A tyrosine sits on a strand of this target, an aromatic ring at a site otherwise rich in lysine and threonine. The target is a bacterial Ig domain-containing protein from Brevibacterium, and the binder is an antibody Fv. Structures and outcomes here are all computed, so each verdict on binding rests on a predicted interface and not on a measurement.

Target: MRRSAVLVSHPILTHRAEAASKSCKVSMSNSKPRQYSNTTVKVSKVGSKAKVTTTAHYKTTKTKKSATASTKGTANLNYYISGATPGKKVKVTVTAKKGKTSWSCSTSFTPKRK

Starting design: VH: QVQLVQSGAEVKKPGSSVKVSCKASGGAISNYDISWVRQAPGQGLEWMGWIFSKAVEENYAQKFQGRVIITADESSNTAYMELNSLKSEDTAVYYCAKRTPPYLPKKPNDPYNVIDIWGQGTMVTVSS VL: DIVLTQTPLSLPVSLGDQASISCRSSQSLEYDDDDTYLHWYLQKPGQSPKLLIYKVSNRASGVPDRFSGSGSGTDFTLKISRVEAEDLGVYFCSQPGEGGIQTFGAGTKLELK

Structure prediction before any mutation:
Amino acid sequence: MRRSAVLVSHPILTHRAEAASKSCKVSMSNSKPRQYSNTTVKVSKVGSKAKVTTTAHYKTTKTKKSATASTKGTANLNYYISGATPGKKVKVTVTAKKGKTSWSCSTSFTPKRK
Amino acid sequence: QVQLVQSGAEVKKPGSSVKVSCKASGGAISNYDISWVRQAPGQGLEWMGWIFSKAVEENYAQKFQGRVIITADESSNTAYMELNSLKSEDTAVYYCAKRTPPYLPKKPNDPYNVIDIWGQGTMVTVSS
Amino acid sequence: DIVLTQTPLSLPVSLGDQASISCRSSQSLEYDDDDTYLHWYLQKPGQSPKLLIYKVSNRASGVPDRFSGSGSGTDFTLKISRVEAEDLGVYFCSQPGEGGIQTFGAGTKLELK
């Protein structure tokens, strides 16, 4: 048990790229949308013109959208939620990239019965 | 009227990939959700995913996540479905289909998520 | 997730018979604003599926009036008043699910006796 400190550095810790990811802000225009209606993912505090990707995590499927942020670092992405399960929370994850810089944040919505 | 014409039948070995094309006429594919549905011999219909390229929007069934890539090329008016790491259980007819476009909230009785036009199907056989 | 159960799985008929096909959902499809997104498709032998009926009872373009759909809640029915040879094939019920997935029943094969 001689050289334990050397082993810590190469298999797990080489993946330090996530330390460059910054927080963004995100909210839902309606956090309790009815089935078969629209809601908007409102993203801010990303880089000017960053590529923003949002993902709605349904039980058996994922819906992914992309947009370019404004010069003020904002993006609004519309979701039509279709027959999502009422009362079941849907996580919405956001990633954004510009050059070497990335941002991440998340929110959720909970569908209501139509 | 929109018409969807698919590429021809393919025979593949396990572990390989297949890419099926779906060429639209009578309308631009960017205006529609293009869905992919498969049907194993003697079986029912299984939804794989869809793309709406105008909104840069895509969806995949979790069963196929990581193995399926759905794309659209607006210049050739053609959608594609690529299925990787093929197994014998992937033997099926693969359909592309147009879903009724999303309606505005103010239009009553407009259907949504209704597949109304189907391609003729592409048989993909995976055998050793 | 909503499961659609069709009965019967096979329906032998003679031409000119009335036919009735059932689709039962595992949860009510009845909504507050009267929209019920239950659809029917016909897949004729060797062909792709085609839309037959949308939103329970609305016939798609070109569908003869011998086809009718009805039902509410969990129980839905497709009827053919007089079966013709062109009506043979597999009938699927369907509803839009989570994330815009279209779920399908297992199908009912309408075939000659």

Binder residues carry H: for the heavy chain or L: for the light chain, and target residues have no prefix. Numbering runs sequentially along each chain. Each mutant is made from the running best, and its substitutions are kept only if it takes over that place.

Problem. H:S30R and L:N58K replace residues with no steady target contact, and L:L29F replaces a leucine that grazes Arg113. Would this mutant be predicted to bind better or worse than the starting design?

Solution. Better, and it becomes the running best. L:Phe29 brushes Tyr36, while the new arginine and lysine make no lasting contact. L:Gln27 gains a hydrogen bond to Gln35, but the backbone bonds from L:Pro96 to Tyr36 and L:Gly97 to Ser82 disappear. These mixed changes do not clearly explain the gain.

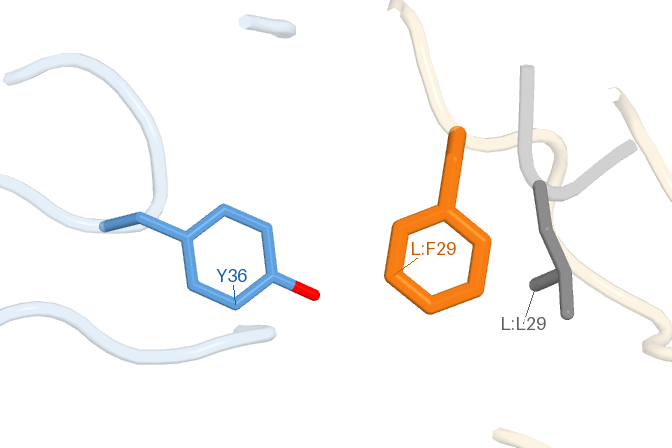
L:L29F beside Tyr36, with the old side chain gray, the new one orange and the target blue. Each close-up shows one of several predicted models, with close polar atoms joined by dashes; a bond that most other predictions lack is treated as absent in the text.

Problem. L:P96V and L:E98W alter CDR-L3. The proline packs on Tyr36, and the glutamate lies against Tyr58 and Ala84, hydrogen-bonding to Thr85 and the Lys59 backbone. Would you expect the pair to loosen the binder's hold?

Solution. Yes, the predicted hold loosens greatly, and no reliable pose emerges. Tryptophan cannot accept hydrogen bonds as a carboxylate does, and valine lacks proline's backbone constraint. Either could unsettle the loop.

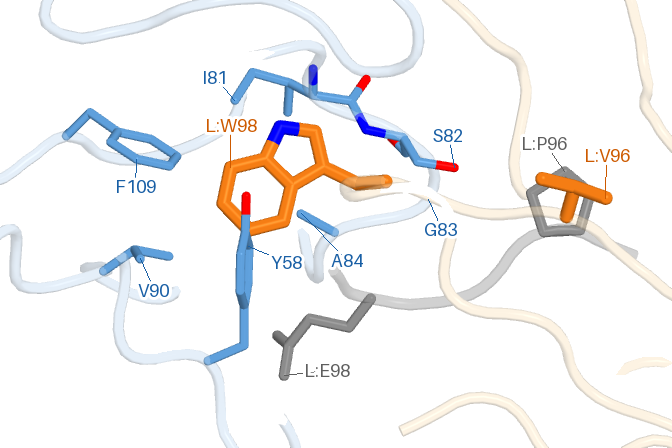
L:E98W and L:P96V laid onto the earlier pose, near Tyr58, Ser82, Gly83 and Ala84.

Problem. H:N59S shortens an asparagine that hydrogen-bonds to Thr61, Thr63 and the Lys62 backbone. It comes with L:Q27N, at the partner of Gln35, and L:P96S, at the proline against Tyr36. Does this mutant show enhanced predicted affinity?

Solution. No, it is sharply diminished, and the binder cannot be placed with confidence. An amide both donates and accepts hydrogen bonds, and serine's shorter hydroxyl probably cannot span the same partners. The light-chain substitutions may share the blame.

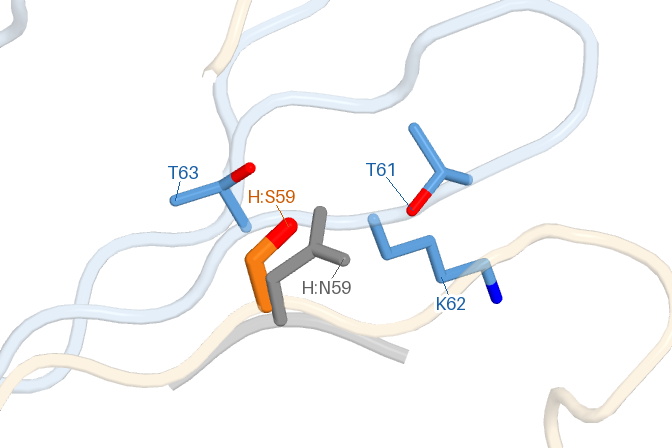
H:N59S laid onto the earlier pose, beside Thr61, Lys62 and Thr63.

Problem. H:Val56 rests on Ser66 and pairs with it backbone to backbone, while H:Tyr103 packs on Tyr80. If H:V56N and H:Y103Q were made, would predicted binding suffer?

Solution. Yes, badly, and the pose becomes uncertain. Valine's branched side chain favors the extended backbone used in strand pairing, which asparagine favors less. Glutamine also removes the ring that met Tyr80, so there are plausible costs at both positions.

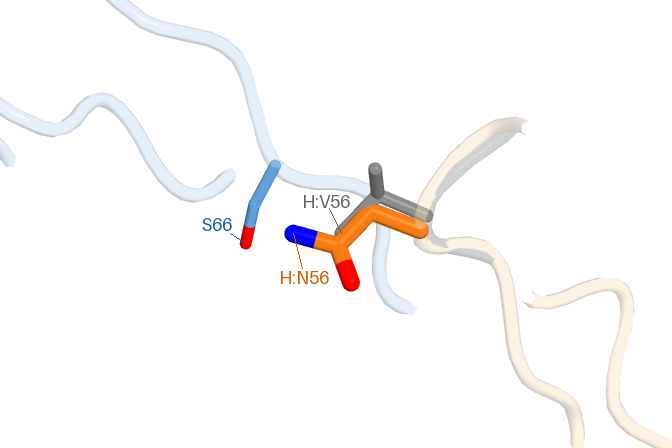
H:V56N laid onto the earlier pose, next to Ser66.

Problem. L:G97D changes a glycine whose backbone bonds to that of Gly83. L:E98K reverses the charge of the glutamate by Tyr58, Lys59, Ala84 and Thr85. What verdict would you give the pair?

Solution. Very unfavorable: predicted binding drops, with no trustworthy pose. The close approach to Gly83 may leave little room for a side chain, and lysine brings positive charge to an already basic surface.

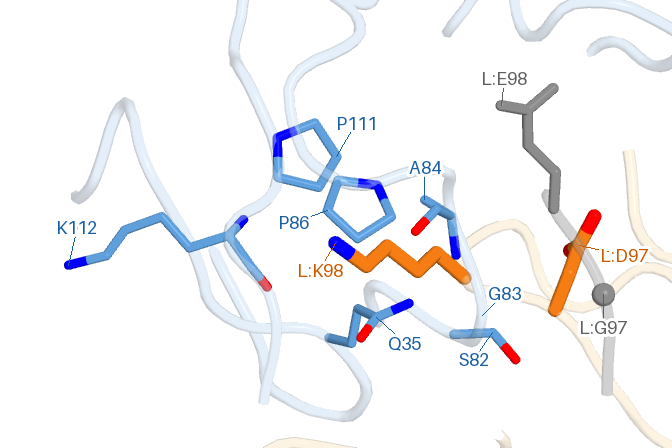
L:E98K and L:G97D laid onto the earlier pose, near Gln35, Ser82, Gly83 and Ala84.

Problem. H:E58L replaces a residue paired through its backbone with Lys64. H:Y103H changes the ring on Tyr80, and L:G97L changes the glycine bonded to Gly83. Is this mutant a predicted improvement or a regression?

Solution. A large regression, with no dependable placement. Leucine could in principle keep the backbone bond to Lys64, so the cause may lie in the lost negative charge, the smaller ring or crowding at the former glycine.

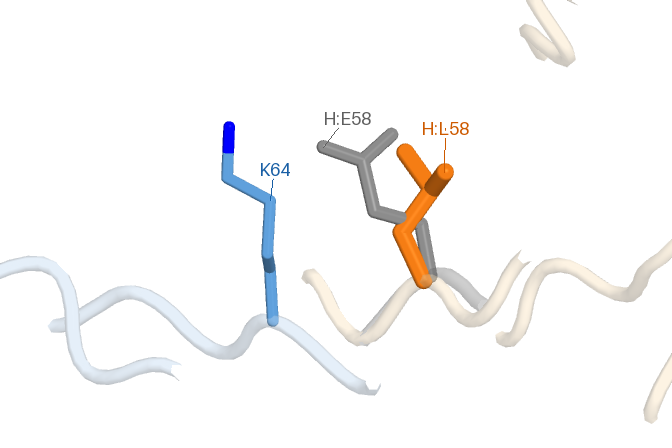
H:E58L laid onto the earlier pose, beside Lys64.

Problem. H:V56M changes the valine on Ser66, and L:E30T a glutamate lying against Arg113. H:E57R replaces a glutamate that packs along Thr63 and Lys65 and forms a salt bridge with the latter. Would the mutant be predicted to bind better or worse?

Solution. Far worse, and its position on the target is unresolved. Arginine would turn attraction to Lys65 into repulsion, a likely cost, though the other substitutions prevent a firm attribution.

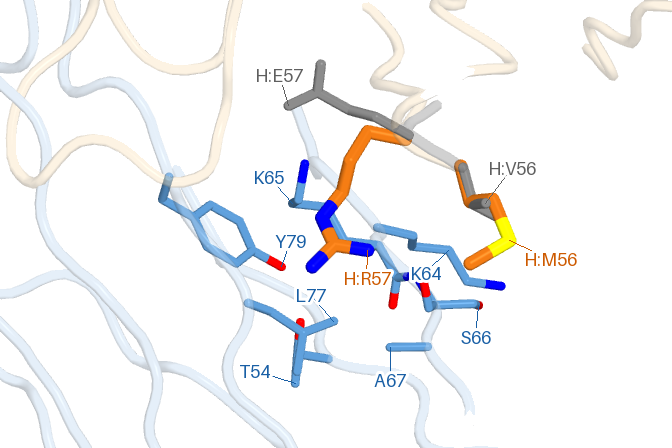
H:E57R and H:V56M laid onto the earlier pose, near Lys64, Lys65 and Ser66.

Problem. H:E57W replaces the glutamate bridging to Lys65, and L:E98I the one bonded to Thr85 and the Lys59 backbone. Would you expect these to loosen the hold?

Solution. Yes, the modelled hold is much looser, and no convincing complex forms. Neither substitution adds positive charge, which suggests that the carboxylates or their shapes matter in themselves. Hydrophobic bulk seems a poor trade at one or both positions.

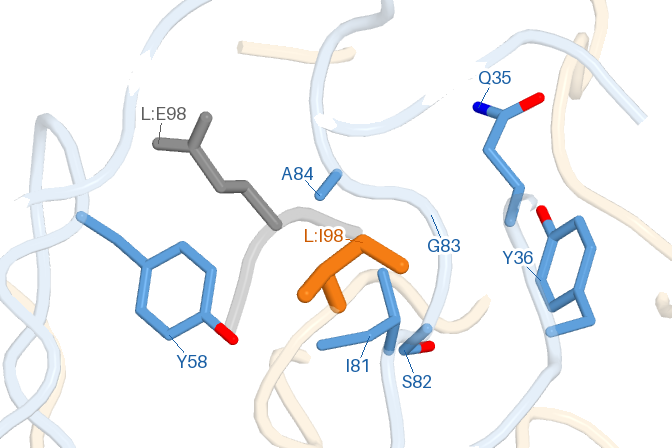
L:E98I laid onto the earlier pose, near Tyr36, Tyr58 and Ala84.

Problem. H:V56S changes the valine paired with Ser66. L:D35N neutralizes an aspartate that lies against Lys114 and forms a salt bridge with it. Does the mutant show enhanced predicted affinity?

Solution. No, it is greatly diminished, with no reliable pose. Serine offers less packing and less strand preference than valine. Asparagine gives up the charge without adding surface, so either substitution could be responsible.

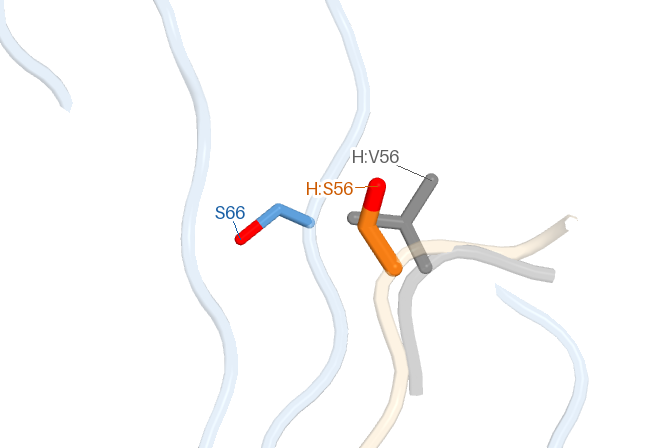
H:V56S laid onto the earlier pose, next to Ser66.

Problem. H:Tyr103 packs on Tyr80, and L:Phe29 just reaches Tyr36. If H:Y103L and L:F29V were made, would predicted binding suffer?

Solution. Yes, severely. A pose is still obtained, but neither new residue stays in touch with the target. H:Pro111 takes over from H:Pro102 against Tyr80, and L:Asp35 loses its contact with Lys114, salt bridge included. The smaller aliphatic side chains apparently lack the reach of the rings.

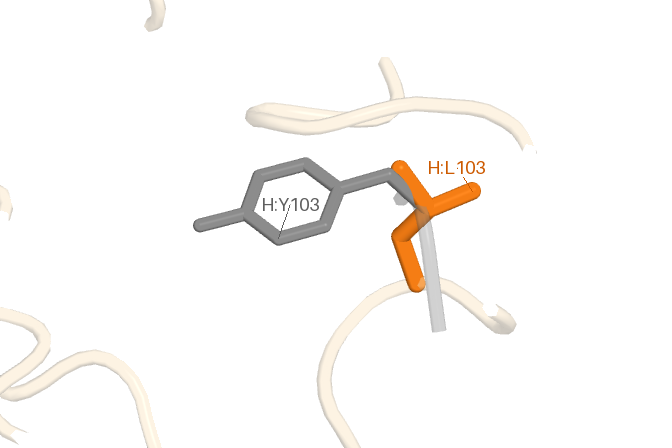
H:Y103L, with the old binder laid onto the new pose and no target residue close enough to draw.

Problem. H:Y103D replaces the ring on Tyr80, L:S28N a serine that skims Arg113, and L:P96W the proline on Tyr36. What verdict would you give them?

Solution. Strongly unfavorable for predicted binding, with the pose left in doubt. Aspartate is a poor partner for an aromatic face, and tryptophan may be too large for the proline's place.

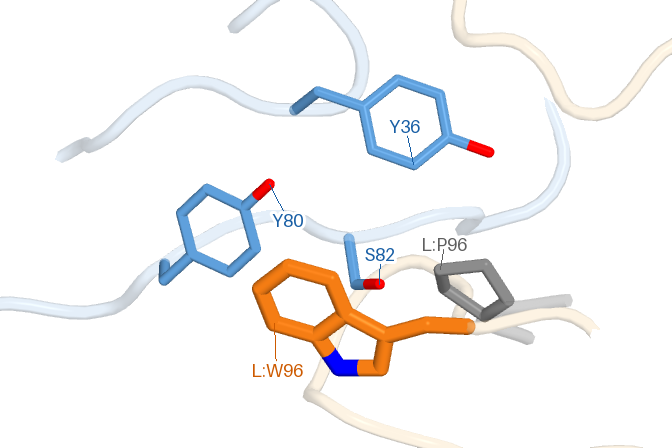
L:P96W laid onto the earlier pose, near Tyr36, Tyr80 and Ser82.

Problem. H:A55E replaces an alanine in slight contact with Lys65 and Ser66, and H:V56G removes the side chain resting on Ser66. Is this a predicted improvement or a regression?

Solution. A steep regression, with no credible placement. Glutamate should suit a neighboring lysine, so suspicion falls on glycine, which gives up packing and makes the paired backbone more flexible.

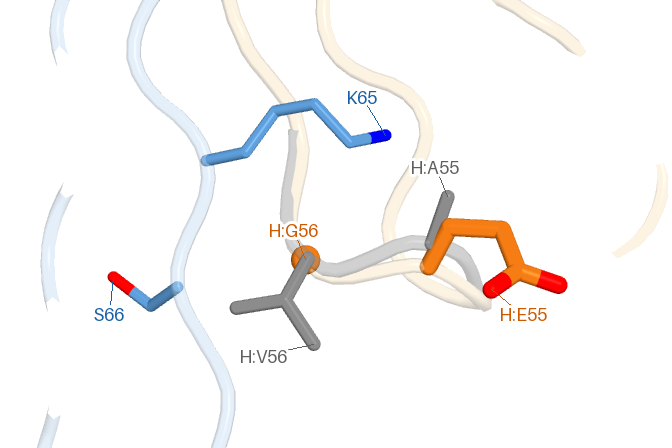
H:A55E and H:V56G laid onto the earlier pose, beside Lys65 and Ser66.

Problem. H:A55E, at the alanine bordering Lys65 and Ser66, now comes with H:D116E, at a CDR-H3 residue with no steady target contact. Would this mutant be predicted to bind better or worse?

Solution. Better, and it is the new running best. H:Glu55 forms a salt bridge with Lys65, while H:Glu116 stays off the target. H:Tyr103 gains packing on Asn78, H:Asn113 hydrogen-bonds to Tyr80, and L:Phe29 settles against Tyr36. The bridge plausibly helps, though H:D116E may act through the loop. This result also points to H:V56G as the previous mutant's problem.

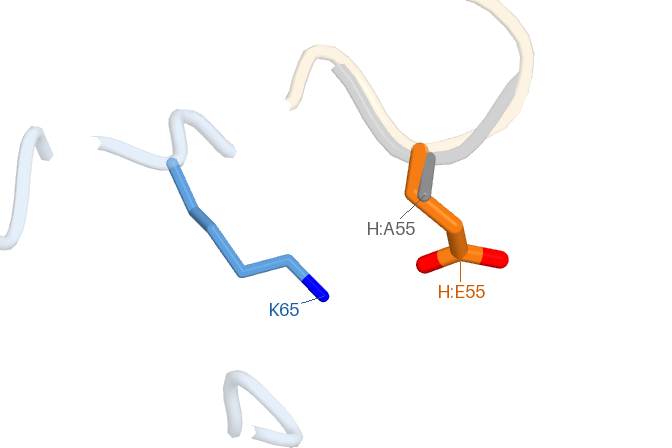
H:A55E beside Lys65.

Problem. L:S28A trims the serine grazing Arg113. L:D35Y replaces the aspartate, which in the running best simply packs on Lys114. Would you expect the pair to loosen the hold?

Solution. No, the predicted hold tightens, and both substitutions are kept. L:Ala28 makes no steady contact, but L:Tyr35 packs on Tyr36 and Lys114. H:Tyr112 also meets Tyr36, and L:Ile101 meets Thr61, while packing is lost at Thr63 (H:Trp50), Tyr80 (H:Pro102) and Asn78 (H:Tyr103). A broad ring can cover both an aromatic neighbor and a lysine's hydrocarbon stem, which may outweigh losing the charge.

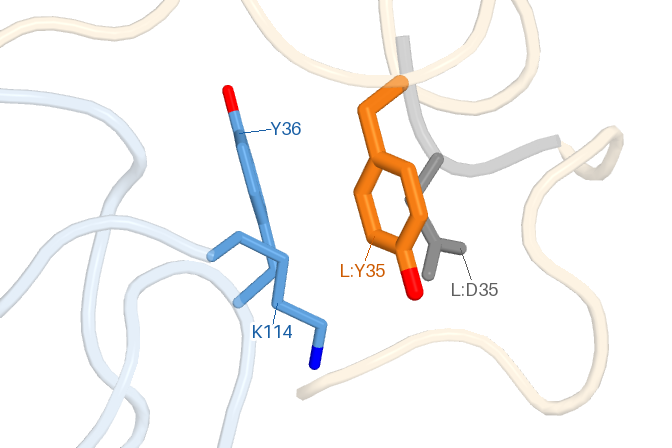
L:D35Y beside Tyr36 and Lys114.

Problem. H:Y103W enlarges the ring on Tyr80, and L:Y35M replaces the tyrosine against Tyr36 and Lys114. Does this mutant show enhanced predicted affinity?

Solution. No, it falls a long way, and the pose is no longer secure. Flexible methionine lacks the flat face of tyrosine, and tryptophan may not fit beside Tyr80 despite being aromatic. The two effects cannot be separated.

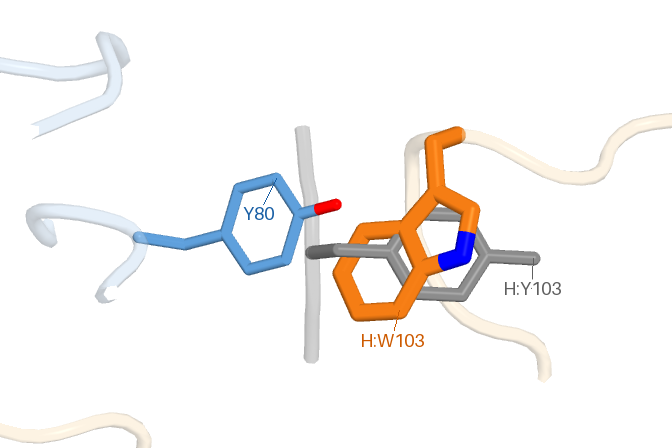
H:Y103W laid onto the earlier pose, beside Tyr80.

The best design overall carries H:S30R, H:A55E, H:D116E, L:S28A, L:L29F, L:D35Y and L:N58K. It is predicted to bind far better than the start, with a confidently modelled interface.

Final design: VH: QVQLVQSGAEVKKPGSSVKVSCKASGGAIRNYDISWVRQAPGQGLEWMGWIFSKEVEENYAQKFQGRVIITADESSNTAYMELNSLKSEDTAVYYCAKRTPPYLPKKPNDPYNVIEIWGQGTMVTVSS VL: DIVLTQTPLSLPVSLGDQASISCRSSQAFEYDDDYTYLHWYLQKPGQSPKLLIYKVSKRASGVPDRFSGSGSGTDFTLKISRVEAEDLGVYFCSQPGEGGIQTFGAGTKLELK

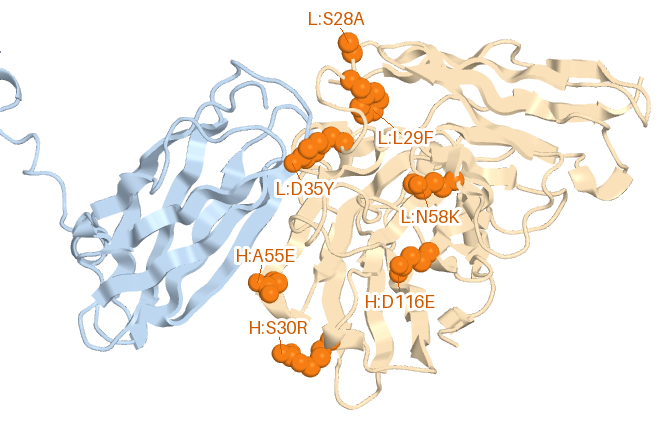
The final complex, with the target pale blue, the binder pale orange and side chains that differ from the start as orange spheres.

The predictions favor a binder that pairs its backbone along the target from Thr60 to Ser66, using CDR-H2 and the adjoining framework. That stretch suits a branched H:Val56 at Ser66, an acidic H:Glu57 at Lys65, and the amide of H:Asn59 between Thr61 and Thr63. H:Glu55 appears compatible, although its salt bridge does not persist in the final model.

The target's tyrosines favor aromatic partners. L:Tyr31, L:Tyr35, L:Tyr37 and H:Tyr112 gather around Tyr36, with the first two also covering Lys114, and H:Tyr103 rests on Tyr80. Acids serve the basic residues, with L:Asp1 bridging to Lys59 and L:Glu30 to Arg113. CDR-L3 does best with L:Pro96, the small L:Gly97 near Ser82, and L:Glu98 reaching the Lys59 backbone.

The predictions discourage replacing H:Val56 or H:Tyr103, swapping the contacting glutamates for basic or hydrophobic residues, and adding bulk to CDR-L3. Every substitution was tested alongside others, so these are patterns across mutants and not proven effects of single residues.